Q: How does a small protein grip a site where exposed nonpolar side chains lie among charged ones, so that it must cover the former while leaving the latter paired or hydrated? The target is the mono-oxygenase ydhR from Alphaproteobacteria.

Target sequence: MIIALVQIPRSPKPPAEAAIKGGLASAPIYREVKGLISKHYLNGEAGGGGVYMFDTAENAQAWFNDEWPAWMESRFGTRPTLTIYDCHVVVDNVAGEVRVDGEPAELPA

Starting minibinder: MSEREREFLEVLEEAKRILREKGEEVSEEEIEEYVAAFMDLKFMGQLPKAKPETVVLQLLLTREAGLSLDDLD

Structure prediction before any mutation:
């Protein structure tokens, strides 16, 4: 599993209603992105962004390709940051499980 | 006509049909913009399919939000 953290400097922080509307407007594409497990849309005082979870590094790199930073700069007038992490262990209390590399794992008794 | 051009036209025609069934008035130029964007994503390996129903949903939600395709995060 891969986590991609995108941070987009912007100010002022939009109100929640605008952030929700903008996020929902983009959702149809992200529901179809190859290998994307989840995207969390970020709305903070320091800016916006997203936390993307991909199944593989290949699929993350297909989305965040070499042209992606320039493309984002042309849209937002500033260069976003992109940080890639290996993500091996996930605790998911909504699903009620721990996963290792995407598979349910048992904690020791 | 290339395979990509054929698929573009098929997706476009189906997206137009879906919009008509929903009673939505959208210019062909705007529909083409969204179809082209989805075809680009598919061709770059970023989407497995350029689905007409997803193109339509994306277009309608983006318009309802008062945004353009270029404004999406």

A: The structures and outcomes here are all predictions, with no measured affinities behind them. The binder starts with Phe38, Leu41, Leu57 and Gln58 over a patch formed by target Pro28, Ile29 and Trp63. Its Lys51 pairs with target Glu32, and its Asp73 with target Arg10. Residues belong to the binder unless assigned to the target.

Q: Would Gln46Asn + Leu69Ala + Asp73Asn mature affinity?

A: No, predicted affinity erodes sharply, and no reliable pose emerges. Shortening Gln46 may break its hydrogen bonds to the backbone of target Ala62 and Trp63, while Asn73 lacks the charge that pairs with target Arg10.

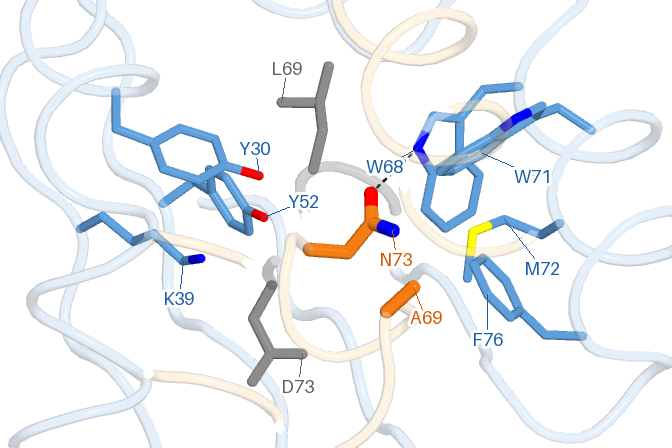
Asp73Asn and Leu69Ala near target Tyr30, Lys39 and Trp71, with old side chains gray, new ones orange and target residues blue. In every panel, a dashed line is a polar contact in that particular model; some don't hold up in repeat predictions, and the text doesn't count them.

Q: Is Gln46Phe + Leu72Tyr beneficial?

A: No, it is predicted to be detrimental. Phe46 lies against target Trp63, Glu67, Trp68 and Trp71 but gives up the glutamine's hydrogen bonds, and Tyr72 loses target Ala25. The added packing apparently fails to compensate.

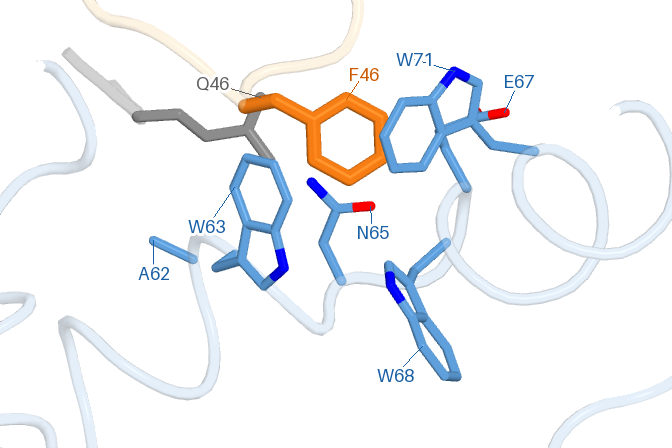
Gln46Phe among target Trp63, Trp68 and Trp71.

Q: How would Leu41Ala + Leu57Val change engagement?

A: It greatly weakens modelled engagement, leaving the pose uncertain. Both mutations trim side chains that cover the target's nonpolar patch, which probably costs packing.

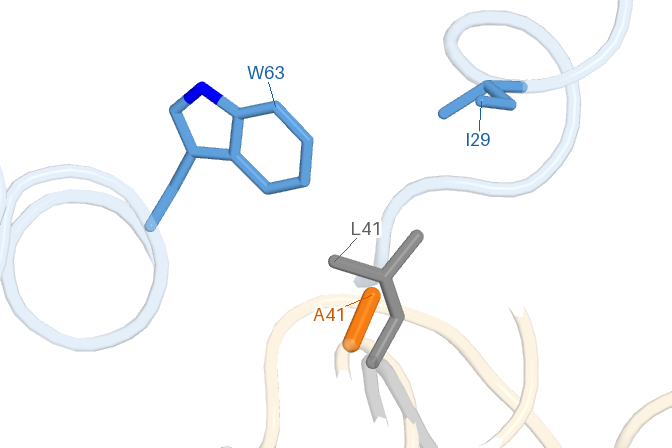
Leu41Ala, overlaid on the earlier pose, near target Ile29 and Trp63.

Q: Is Gln46Trp + Leu47Lys + Leu72Trp bad news?

A: Yes, predicted binding suffers badly, with no dependable placement. The tryptophans may be too bulky, and lysine brings charge where Leu47 meets target Glu32 and Val33.

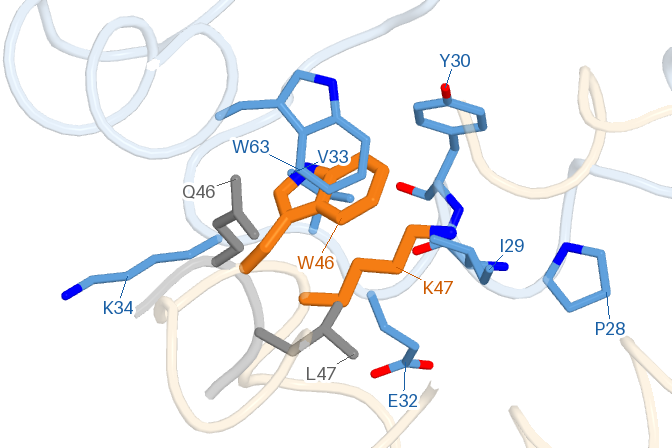
Gln46Trp and Leu47Lys, overlaid on the earlier pose, near target Val33 and Trp63.

Q: How does Pro48Glu + Ala65Gly compare with the working design, still the starting sequence?

A: It is expected to bind far worse, and its pose is unresolved. Pro48 rests on target Lys34 and Ala65 on target Lys21. Both replacements allow more backbone motion, which might loosen the fit.

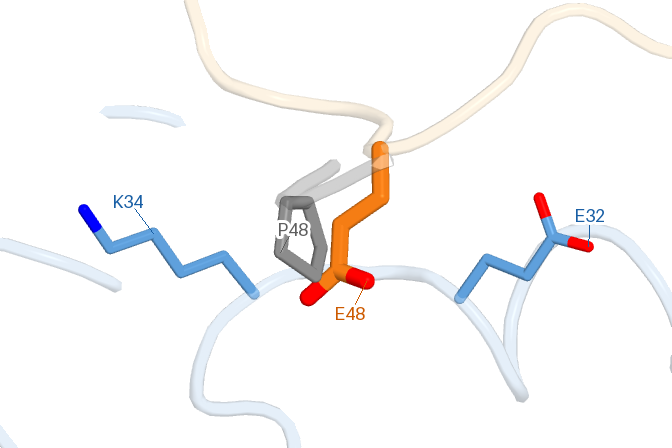
Pro48Glu beside target Glu32 and Lys34.

Q: Would Phe38Tyr + Leu47Met + Thr54Ser count as affinity maturation?

A: No, computed affinity falls steeply. The original residues together cover target Pro28, Ile29, Glu32 and Val33. Even conservative swaps may disturb that fit, though no trustworthy structure shows how.

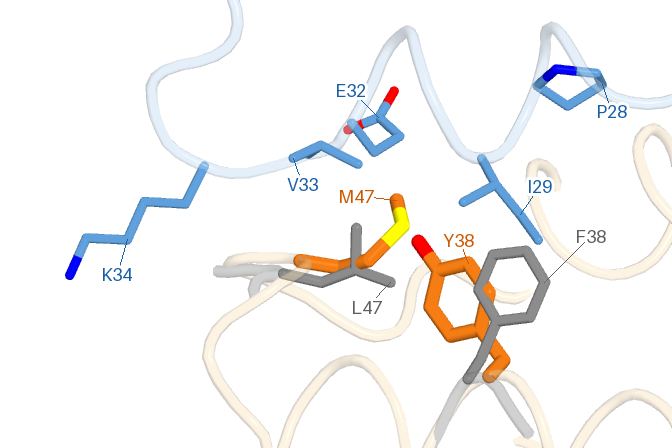
Leu47Met and Phe38Tyr, overlaid on the earlier pose, near target Ile29 and Val33.

Q: Does Lys51Glu + Leu61Phe + Asp70Gln benefit engagement?

A: No, it is strongly detrimental in the prediction, and no clear pose forms. Reversing the charge of Lys51 plausibly turns attraction to target Glu32 into repulsion, while Phe61 may crowd target Pro28.

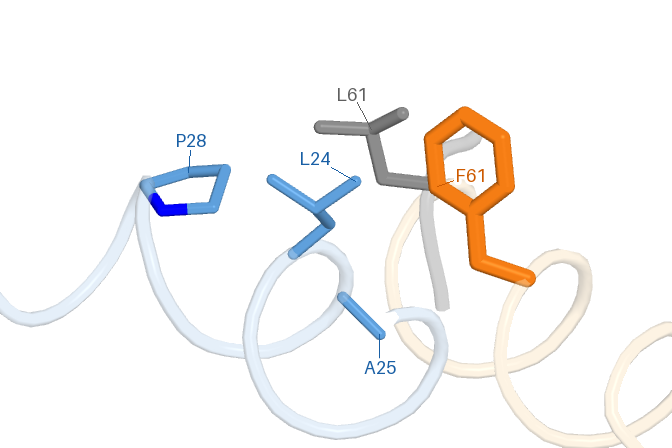
Leu61Phe beside target Leu24, Ala25 and Pro28.

Q: What does Leu41Val + Thr54Arg do to engagement?

A: Predicted engagement becomes much weaker, with no settled arrangement. Valine may fall short of target Ile29 and Trp63, and arginine may not fit where Thr54 meets target Pro28 and Glu32.

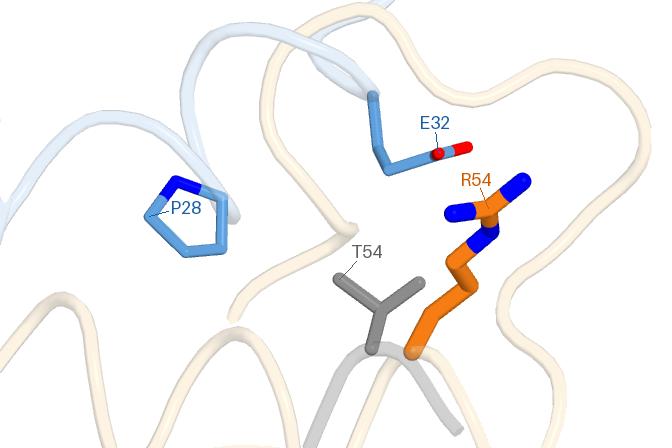
Thr54Arg, overlaid on the earlier pose, near target Pro28 and Glu32.

Q: Does Leu47Arg + Leu72Ser spell trouble?

A: Yes, modelled binding suffers heavily and the pose is doubtful. Polar residues replace leucines that touch target Val33 and Ala25, respectively, so lost nonpolar contact is a possible cause.

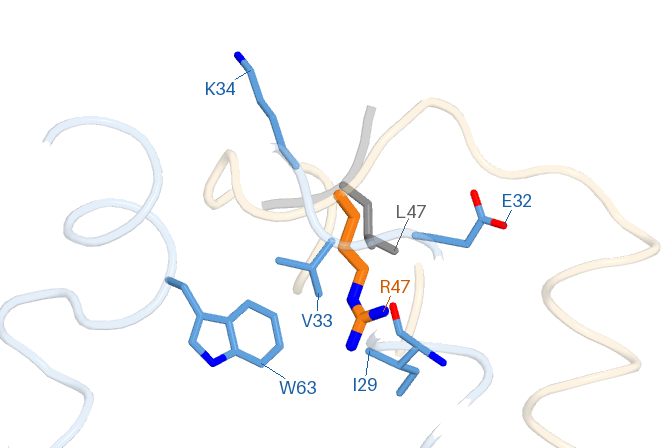
Leu47Arg, overlaid on the earlier pose, near target Glu32 and Val33.

Q: After Leu47Phe + Asp73Leu, how does the binder compare?

A: It is predicted to bind far worse than the working design and cannot be placed reliably. Leu73 cannot form the salt bridge to target Arg10, and Phe47 may be too broad beside target Val33.

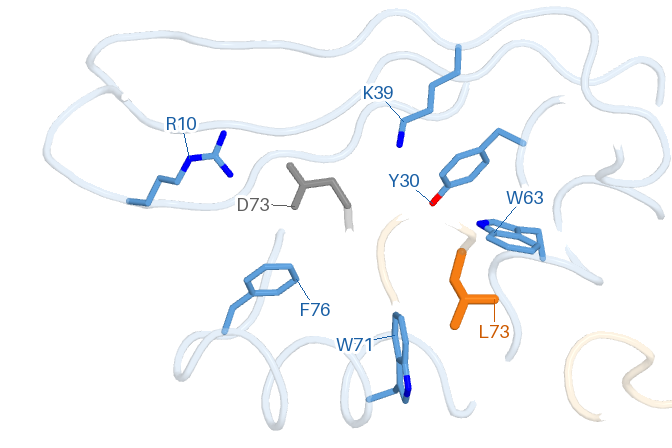
Asp73Leu, overlaid on the earlier pose, near target Arg10, Tyr30 and Lys39.

Q: Is Phe38Leu + Gln58Val + Leu72Ser affinity-maturing?

A: No, expected affinity erodes, without a convincing pose. Smaller side chains may leave target Ile29 and Ala25 less covered, and valine cannot reproduce the hydrogen bonds from Gln58 to their backbone.

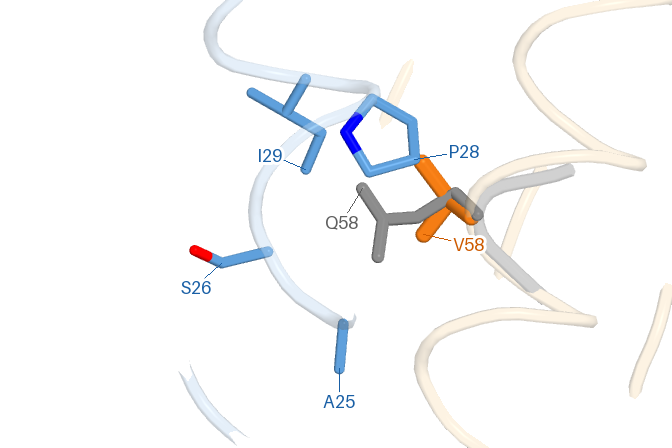
Gln58Val, overlaid on the earlier pose, near target Ala25, Pro28 and Ile29.

Q: Can Thr54Ile + Leu67Phe be regarded as beneficial?

A: No, it is computed to be very detrimental, and the geometry is unclear. Thr54 lies against target Pro28 and Glu32, while Leu67 only grazes target Gly22 and Ala25. Neither spot may have room for more bulk.

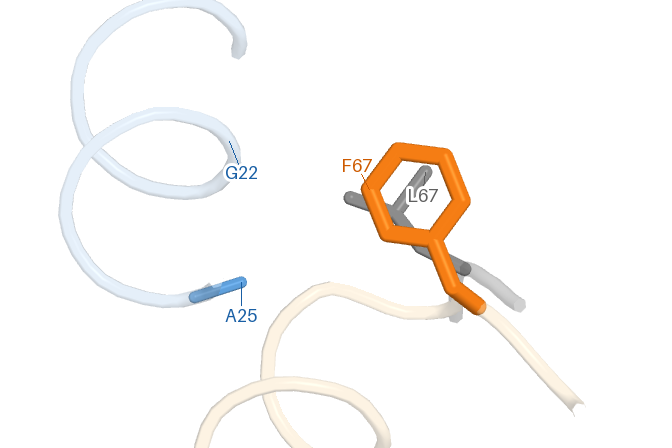
Leu67Phe, overlaid on the earlier pose, near target Gly22 and Ala25.

Q: How would Ala37Phe + Pro48Glu alter engagement?

A: It strengthens predicted engagement, and this variant becomes the working design. Ala37 has no steady contact, whereas Phe37 reaches target Ile29, which Leu41 releases. Glu48 touches target Lys34 as proline does. The new aromatic packing is a plausible reason, but neither mutation is tested alone.

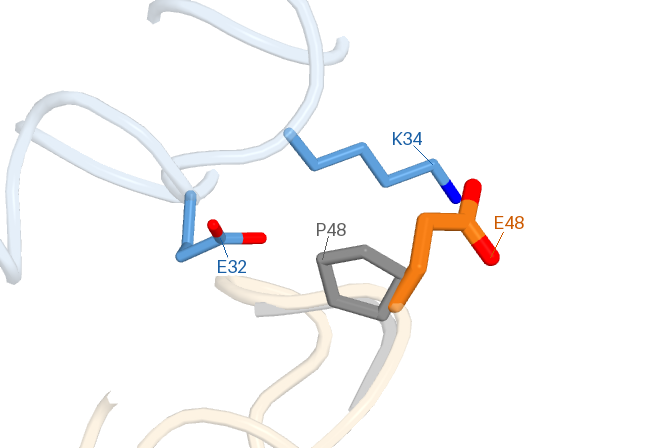
Pro48Glu beside target Glu32 and Lys34.

Q: Is Gln46Tyr + Gln58Ile bad news for binding?

A: Yes, predicted binding drops severely, with no credible pose. Both glutamines lose the amides that hydrogen-bond to the target's backbone, though the two losses need not matter equally.

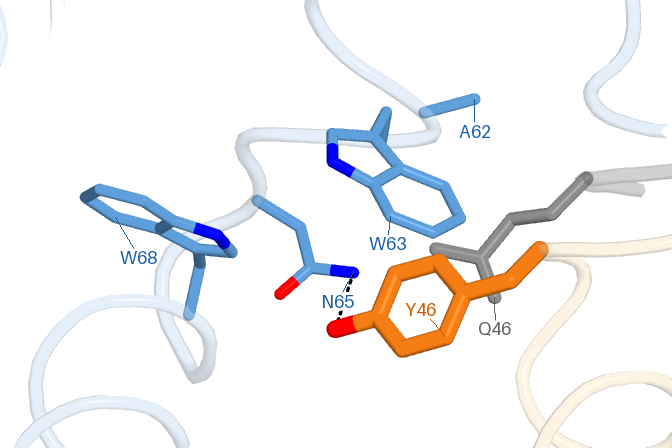
Gln46Tyr near target Ala62, Trp63 and Trp68.

Q: Where does Thr54Val + Leu57Glu + Ala65Gly stand against the working design?

A: It is modelled to bind worse. Val54 and Glu57 stay on target Pro28, and Gly65 trades packing on target Lys21 for a backbone hydrogen bond. The contacts do not clearly explain the decline, though glycine might destabilize the binder's third helix.

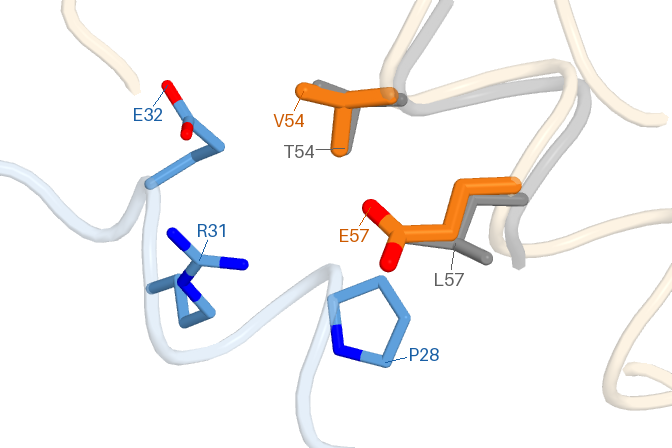
Thr54Val and Leu57Glu near target Pro28, Arg31 and Glu32.

Q: Would Lys51Arg + Ala65Ser + Leu72His mature affinity?

A: No, predicted affinity erodes greatly. Arg51 keeps the salt bridge to target Glu32, and Ser65 stays on target Lys21. His72 reaches target Trp71 but loses target Ala25 and the backbone hydrogen bond to target Arg75, which may outweigh hydrogen bonds gained elsewhere.

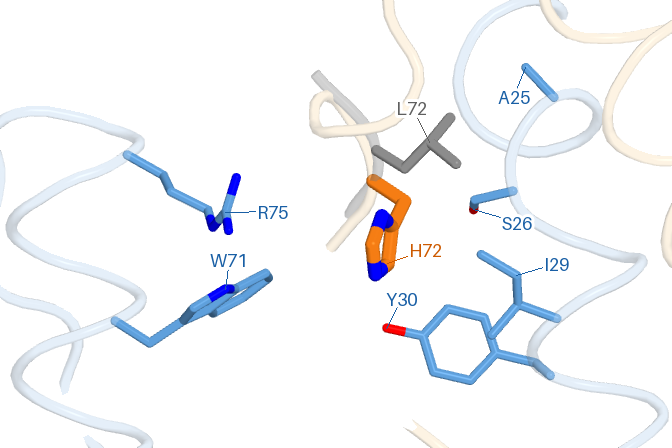
Leu72His near target Ser26, Trp71 and Arg75.

Q: Is Gln58Met + Leu72Thr good for engagement?

A: It is predicted to be inconsequential, so it is not carried forward. Met58 retains target Ile29 without the glutamine's hydrogen bonds, and Thr72 exchanges packing for another hydrogen bond to target Arg75. Phe37 gains contacts while Gln46 loses some, so the effects may cancel.

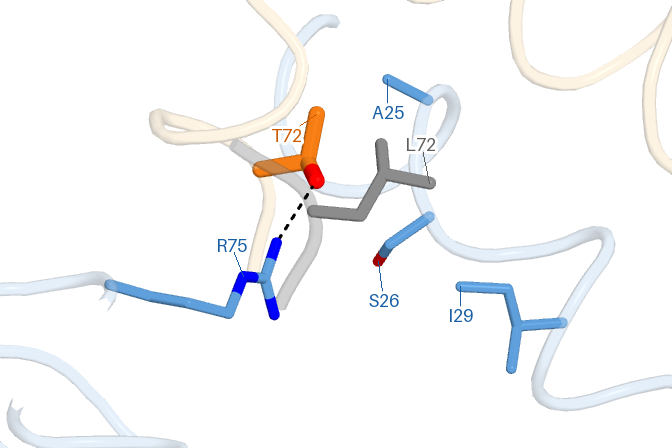
Leu72Thr near target Ala25, Ser26 and Arg75.

Q: How does Met44Arg + Leu57Glu + Gln58Val affect engagement?

A: It greatly strengthens computed engagement, and all three mutations join the working design. Met44 only brushes target Asn65, whereas Arg44 forms a backbone hydrogen bond with it and a salt bridge with target Glu67. Glu57 keeps target Pro28, and Val58 covers target Pro28 and Ile29 without hydrogen bonding.

Elsewhere, Phe37 moves from target Ile29 to target Trp71, Leu41 joins it there, and Leu47 picks up target Ile29, while Gln46 sheds some hydrogen bonds. The charge pair and the repacking could both contribute.

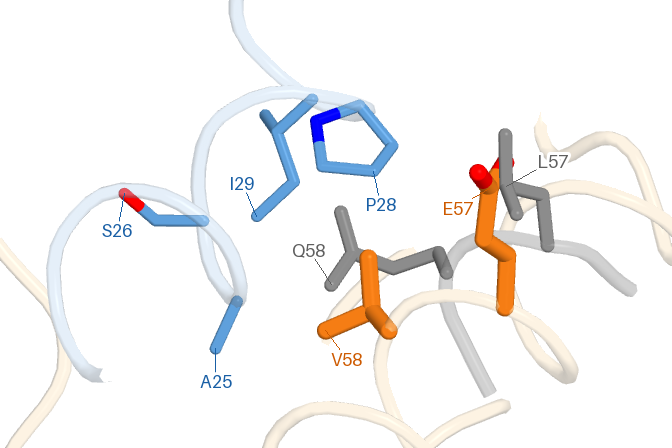
Gln58Val and Leu57Glu near target Pro28 and Ile29.

Q: Is Phe38Ile + Glu48His + Lys51Ile bad news?

A: Yes, expected binding suffers greatly. Ile38 holds target Ile29, but His48 scarcely reaches target Lys34, and Ile51 forfeits the salt bridge to target Glu32. Thr54 also loses that glutamate, and Leu41 leaves target Trp63. Poorer charge matching is a likely contributor.

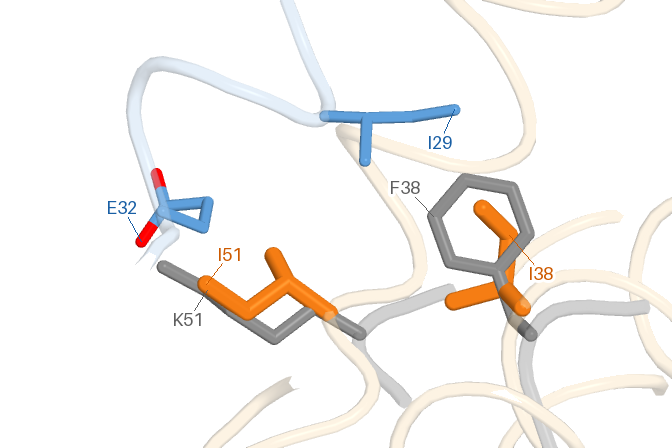
Lys51Ile and Phe38Ile near target Ile29 and Glu32.

Q: Which design comes out best overall?

A: The one carrying Ala37Phe + Met44Arg + Pro48Glu + Leu57Glu + Gln58Val. It is predicted to bind far better than the start, with a confidently modelled interface.

Final sequence: MSEREREFLEVLEEAKRILREKGEEVSEEEIEEYVAFFMDLKFRGQLEKAKPETVVEVLLLTREAGLSLDDLD

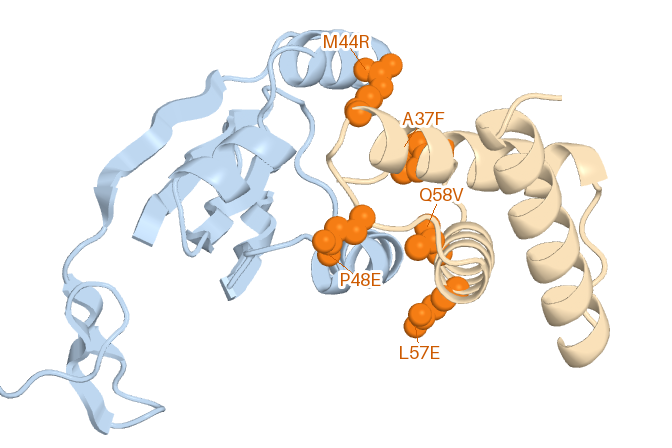
The final complex, with the target pale blue, the binder pale orange and side chains that differ from the start as orange spheres.

Q: What does this target want from a binder?

A: The predictions favor a nonpolar center. Aromatic Phe37 and Phe38, with aliphatic Leu41, Leu47, Val58 and Leu61, cover target Pro28, Ile29, Val33, Trp63 and Trp71. Around it they favor complementary charges: Arg44 for target Glu67, Lys51 for target Glu32 and Asp73 for target Arg10. Gln46 supplies an amide for the backbone of target Trp63, and Thr54 a small hydrogen-bonding side chain for target Glu32.

They disfavor variants that remove those charge pairs, shrink Leu41, put charge at position 47, place aromatics at 46 or introduce glycine at 65. These are inferences from grouped mutations. Pro48Glu, Leu57Glu and Gln58Val each appear in both a losing and a winning variant, so a poor combination does not rule out every mutation in it.